Q: What chemical problem does this site on the Sphingopyxis toxin pose?

A: It is a largely helical surface where greasy side chains lie among charged ones, so a binder must cover the former without stranding the latter away from water. All structures and outcomes discussed here are computed, not measured.

Q: The target sequence, possibly one domain of the toxin, is: MTRYTLSPAAKHDITEIWLYTADQWGVDQADEYVRQIEDNLYKVAVGLRIAQPFDRHWKIRSGHHLCVFSKAADHKIHVIRILHERMDIPSQERP

The starting nanobody, numbered sequentially rather than by an antibody scheme, is: QVQLQESGGGLVQPGGSLRLSCAASGRISSDSSMSWFRQAPGKEREFVATAFGTPISPFYADSVQGRFTVSRDNAKNTVYLQMNSLKPEDTAVYYCAIQEPEKFGGYYDYWGQGTQVTVSS

Modelled complex:
Amino acid sequence: MTRYTLSPAAKHDITEIWLYTADQWGVDQADEYVRQIEDNLYKVAVGLRIAQPFDRHWKIRSGHHLCVFSKAADHKIHVIRILHERMDIPSQERP
Amino acid sequence: QVQLQESGGGLVQPGGSLRLSCAASGRISSDSSMSWFRQAPGKEREFVATAFGTPISPFYADSVQGRFTVSRDNAKNTVYLQMNSLKPEDTAVYYCAIQEPEKFGGYYDYWGQGTQVTVSS
Repeated sequence: MTRYTLSPAAKHDITEIWLYTADQWGVDQADEYVRQIEDNLYKVAVGLRIAQPFDRHWKIRSGHHLCVFSKAADHKIHVIRILHERMDIPSQERP
Repeated sequence: QVQLQESGGGLVQPGGSLRLSCAASGRISSDSSMSWFRQAPGKEREFVATAFGTPISPFYADSVQGRFTVSRDNAKNTVYLQMNSLKPEDTAVYYCAIQEPEKFGGYYDYWGQGTQVTVSS
């Protein structure tokens, strides 16, 4: 049972994160970094992490990225965007 | 089922150029992303370049930025990789891969068989 879903924009955000990480540190590290993002999304959905309010949504941090999400029915979350914290990876504007 | 066929590989001297093509047979989404990867013997597969399915600028590995150009022809379901100023370090089997919009991260739906590029002095 999936505890989170990703918007089209969030899917693109994860793919760009994977590509950048794969370029800098290799595909194995990119897979691990994305796995950590997914694990943190699962943890917040099941109540093992506490999210902070963000605008009309919620956020959690995973590594150098902020996952922005809304809460859905049945203890699920819907991820809207995954944004860089504005440190080491250039921000990318998305429609 | 979608099949990918790369072409355009070969032997070239350092400083030379090659243009790789990858044609997809079968139906793919217009929003799919088309990427190039490469793998040298005994090394991990590495990312090279991506042409996204949206009007977002292509993304390049640092090692090829400014030397390689990825482009696509959606009418032919074909992605290209123009490789200029080739170096011995570019020697590898080059693979194309397609990620449909339902996938994300490092999961790619289709992979080609690969085409050998050899840059030797």

Each round edits the parent, the best design so far. What does F104L, in CDR3, do?

A: Predicted affinity decreases sharply. The binder's F104 packs against target L6, K11, I14 and E38, whereas leucine keeps only L6. Binder Y108 picks up target W18, but Q99 and G105 lose their hydrogen bonds to target T15. Leucine seems too small to span this patch.

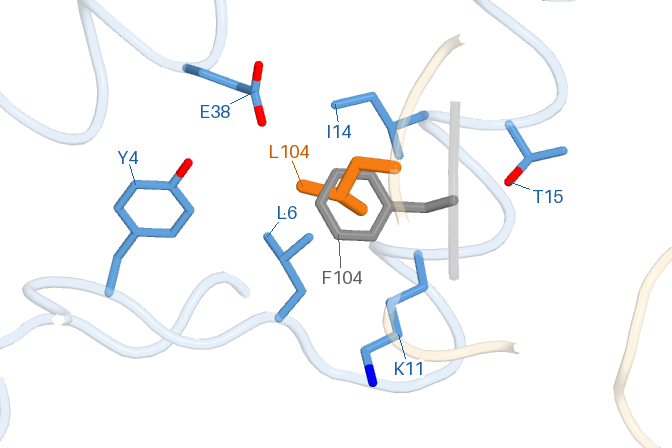
F104L near target L6, K11, I14 and E38, with the old side chain gray, the new one orange and target residues blue. These views use one predicted model apiece and draw its polar contacts as dashes; the text follows the consensus of the predictions, so the two can differ.

Q: And F104R?

A: Predicted affinity decreases steeply, and no reliable pose emerges. Arginine could in principle pair with target E38, but its charge probably suits L6, I14 and K11 poorly.

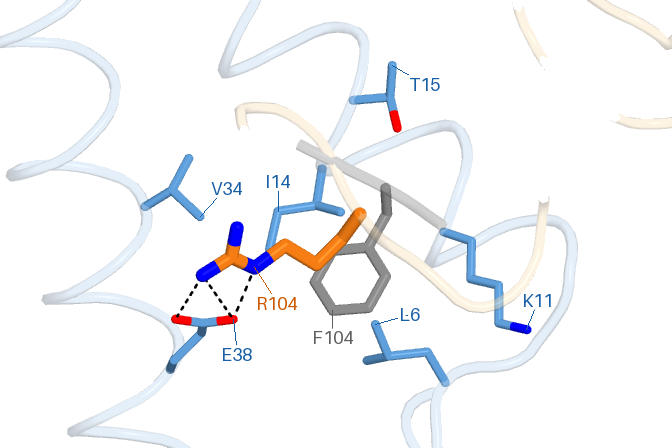
F104R beside target L6, K11, I14 and E38.

Q: What about F59D, in CDR2?

A: It brings a large decrease in predicted affinity, with the pose uncertain. The parent's ring rests on target L19 and Y20, a nonpolar surface that a short, charged aspartate is unlikely to cover.

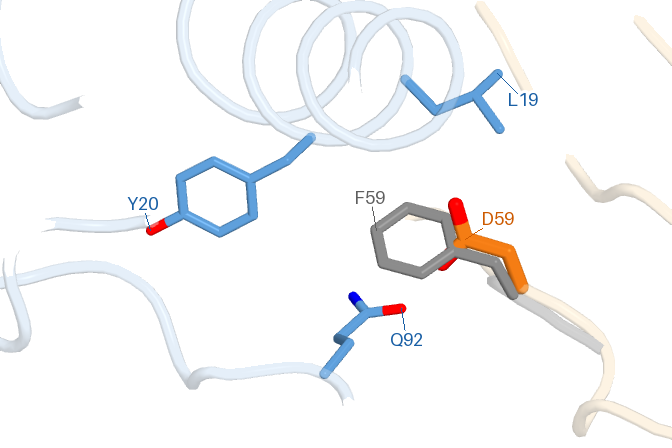
F59D laid onto the parent's pose, near target L19 and Y20.

Q: How does S33D, in CDR1, fare?

A: Predicted affinity decreases markedly. Serine has no consistent target contact, and aspartate only grazes target T15. The pose shifts, Q99 loses its hydrogen bond to T15, and F104 leaves target K11. A charge here may disturb the neighbouring contacts.

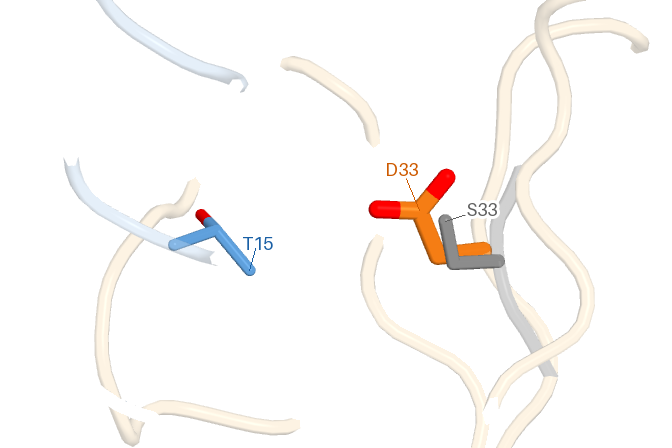
S33D beside target T15.

Q: What follows from G105P, in CDR3?

A: A steep decrease in predicted affinity, without a trustworthy pose. The glycine backbone hydrogen-bonds to target T15. Proline lacks an amide hydrogen and restricts the loop, and either could spoil that arrangement.

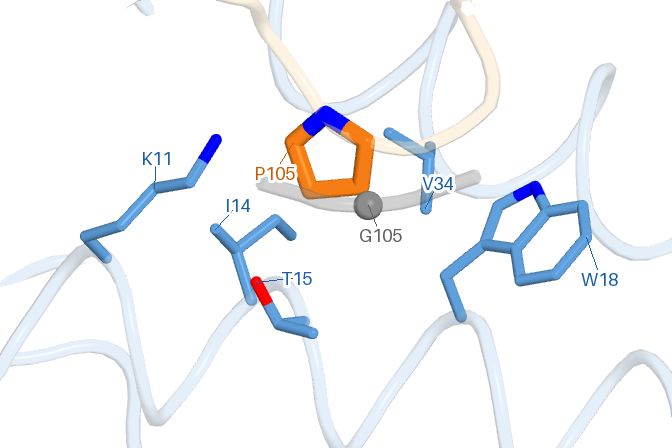
G105P near target I14, T15 and W18.

Q: Suppose F59M is paired with G106W in CDR3?

A: Predicted affinity decreases greatly, and the binder cannot be placed with confidence. Methionine replaces the ring on target L19 and Y20, while tryptophan adds bulk where glycine only brushes W18 and D31. Either edit could be responsible.

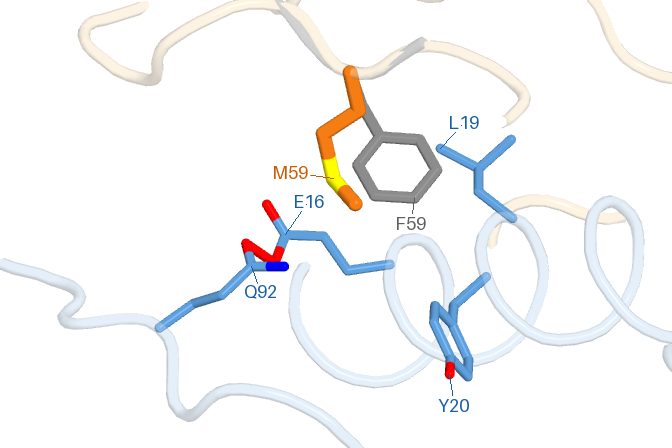
F59M laid onto the parent's pose, near target L19 and Y20.

Q: And G105M?

A: Again predicted affinity decreases sharply, leaving the pose in doubt. Methionine keeps its amide hydrogen, so the likelier explanation, shared with proline, is that approaching target T15 takes glycine's small size or flexibility.

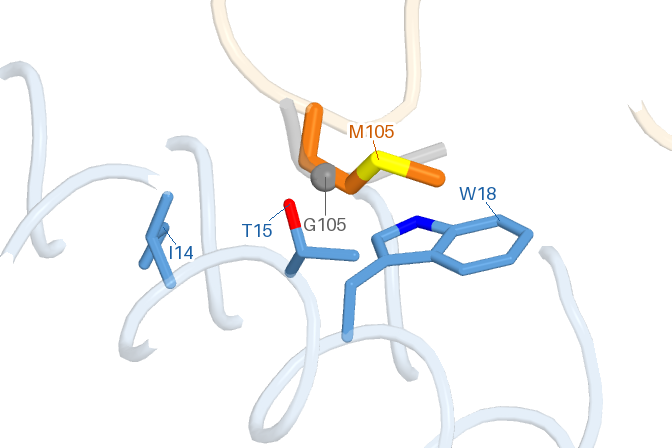
G105M beside target I14, T15 and W18.

Q: What does F52Y do in CDR2?

A: Predicted affinity decreases substantially. Phenylalanine packs against target H12, E16 and L19. Tyrosine keeps H12 and hydrogen-bonds to E16, but no longer packs on E16 or L19. The new bond apparently does not repay the lost packing.

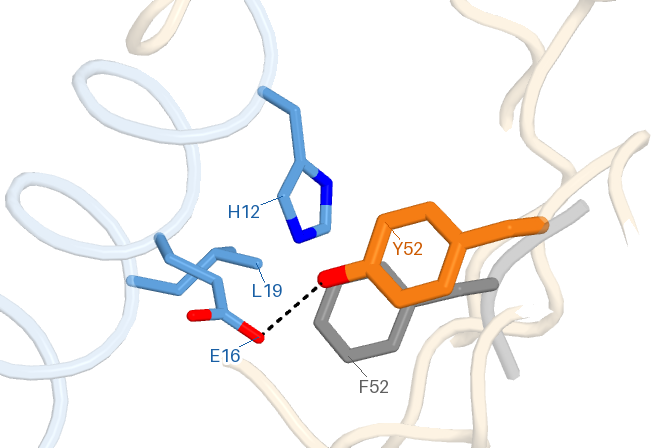
F52Y among target H12, E16 and L19.

Q: What about Y108Q, in CDR3?

A: The decrease in predicted affinity is large, and no dependable pose is found. Tyrosine only skims target W18 and L19, so the contacts don't explain this. Its ring may support the loop's shape.

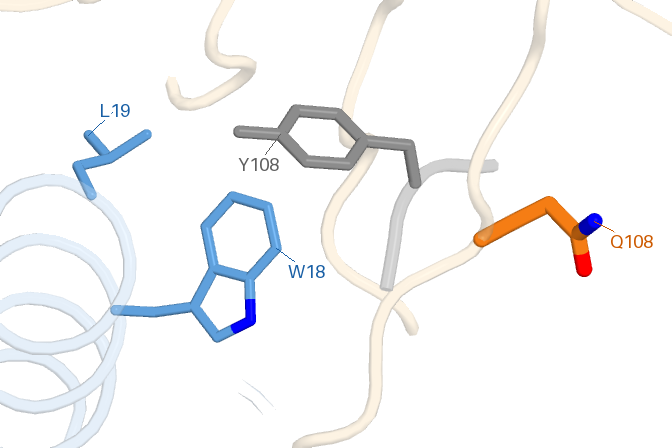
Y108Q laid onto the parent's pose, near target W18 and L19.

Q: And G106F by itself?

A: Predicted affinity decreases heavily, with no settled pose. Glycine lies at the fringe of target W18 and D31, where a ring might crowd the interface or reshape CDR3. The same could apply to the earlier tryptophan.

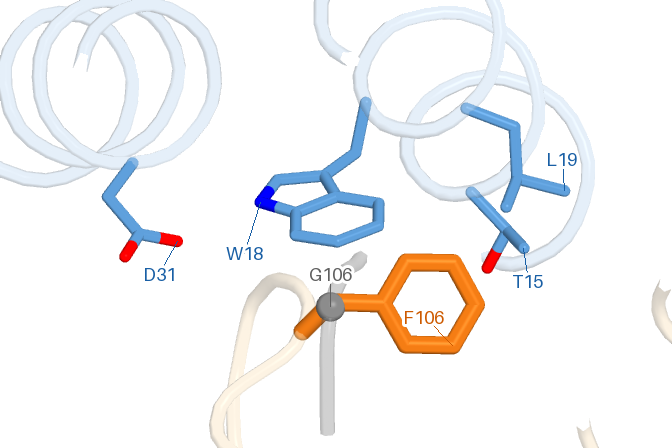
G106F near target W18 and D31.

Q: How do F104I and G105T do together?

A: They give a large decrease in predicted affinity and an uncertain pose. The ring against target L6, K11, I14 and E38 is gone, as is the glycine at T15. Both replacements are beta-branched and could constrain the loop, but their effects cannot be separated.

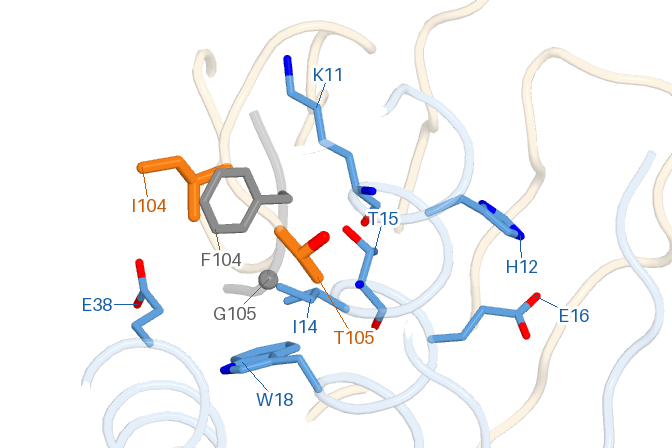
F104I and G105T laid onto the parent's pose, near target K11, I14, T15 and E38.

Q: What happens with I56E, in CDR2?

A: Predicted affinity increases, and this design becomes the parent. Both side chains pack against target H12, so the contacts show no clear cause. Glutamate may suit the polar histidine and surrounding water better than isoleucine does.

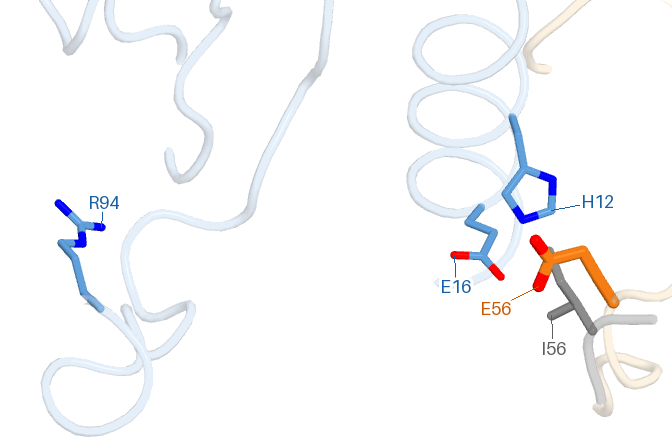
I56E near target H12, E16 and R94.

Q: What about E56L with G105W?

A: Predicted affinity decreases sharply, and the pose becomes unreliable. Leucine removes the charge beside target H12, and tryptophan replaces the glycine bonded to T15. Earlier edits at 105 make tryptophan a suspect, but leucine's share is unknown.

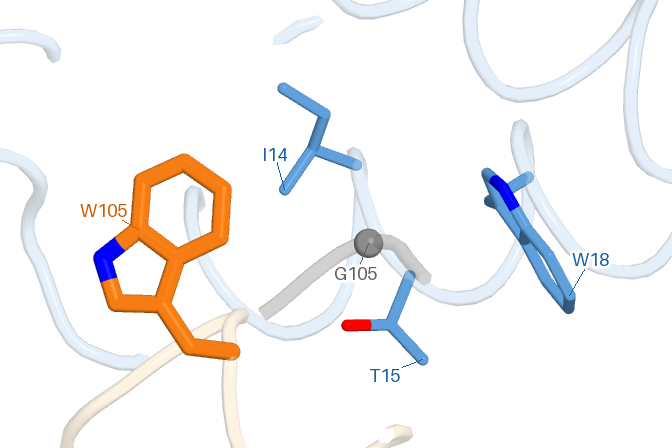
G105W laid onto the parent's pose, near target I14, T15 and W18.

Q: And F59V?

A: A large decrease in predicted affinity follows, with no convincing pose. Valine is nonpolar but probably too short to cover target L19 and Y20, suggesting that greasiness alone is insufficient.

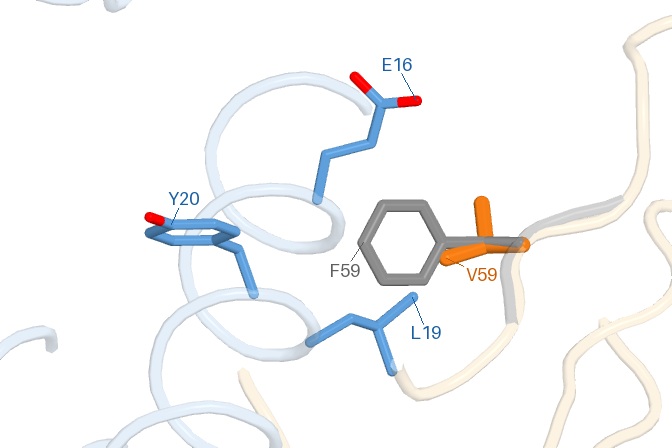
F59V laid onto the parent's pose, near target L19 and Y20.

Q: What does F59L with F104R give?

A: Predicted affinity decreases steeply, and the placement is doubtful. The binder gives up one ring at target L19 and Y20 and another at L6 and I14. F104R alone was already costly, so this says little about leucine.

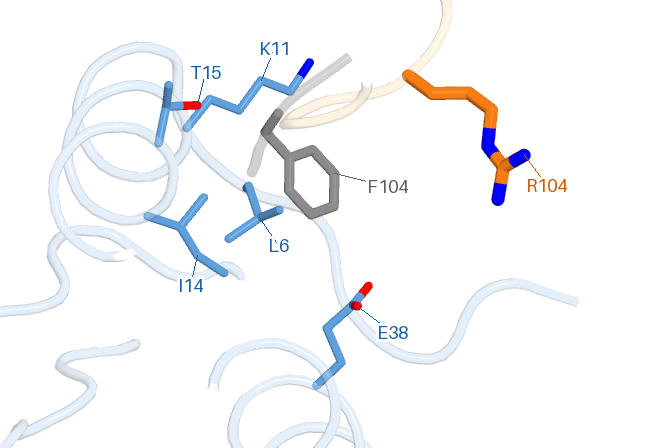
F104R laid onto the parent's pose, near target L6, K11, I14 and E38.

Q: How about T50M, in CDR2, with F104Y?

A: Predicted affinity increases, making this the new parent. Threonine packs only against target L19, while the longer methionine also reaches T15. Tyrosine retains the ring's contacts with L6, K11, I14 and E38 and adds a hydrogen bond to E38. Binder Y107 now packs against and hydrogen-bonds to E38 too, and D62 gains packing on target D23. Neither edit is tested alone, so the credit stays with the pair.

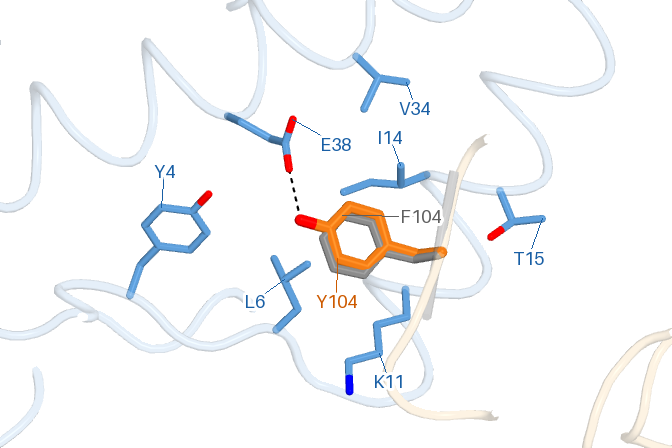
F104Y among target L6, K11, I14 and E38.

Q: Which design is best overall?

A: The one carrying T50M, I56E and F104Y. Its predicted affinity is far above the start's, and its interface is modelled with confidence. Its sequence is: QVQLQESGGGLVQPGGSLRLSCAASGRISSDSSMSWFRQAPGKEREFVAMAFGTPESPFYADSVQGRFTVSRDNAKNTVYLQMNSLKPEDTAVYYCAIQEPEKYGGYYDYWGQGTQVTVSS

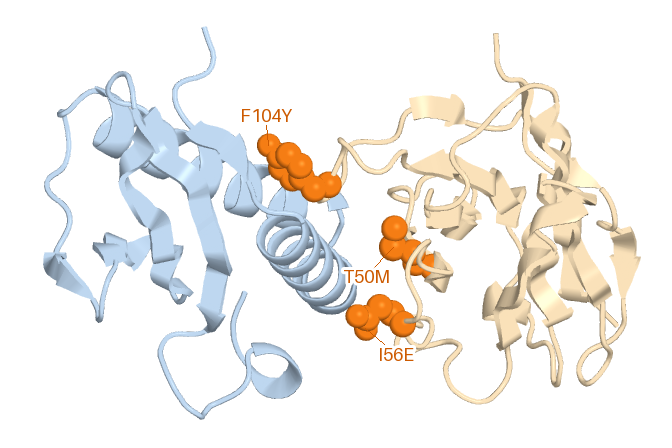
The final complex, target pale blue and binder pale orange, with side chains that differ from the start as orange spheres.

Q: What does this target want from a binder?

A: The predictions favor an aromatic ring at binder 104 against target L6, K11 and I14, with tyrosines at 104 and 107 offering hydroxyls to E38. They favor glycine at 105, whose backbone bonds to target T15, and nonpolar cover for L19 from binder F47, M50, F52 and F59. Glutamate at 56 is preferred to isoleucine beside target H12, despite the like charge of E16 nearby.

The framework contributes too, though no edit tests it. Binder F37 covers target W18, E44 bonds to the V27 backbone, and D62 bonds to D23 and Q24.

The predictions argue against removing the rings at 59, 104 or 108, adding bulk at 105 or 106, and placing aspartate at 33. They also disfavor tyrosine at 52, where a hydrogen bond comes at the expense of packing.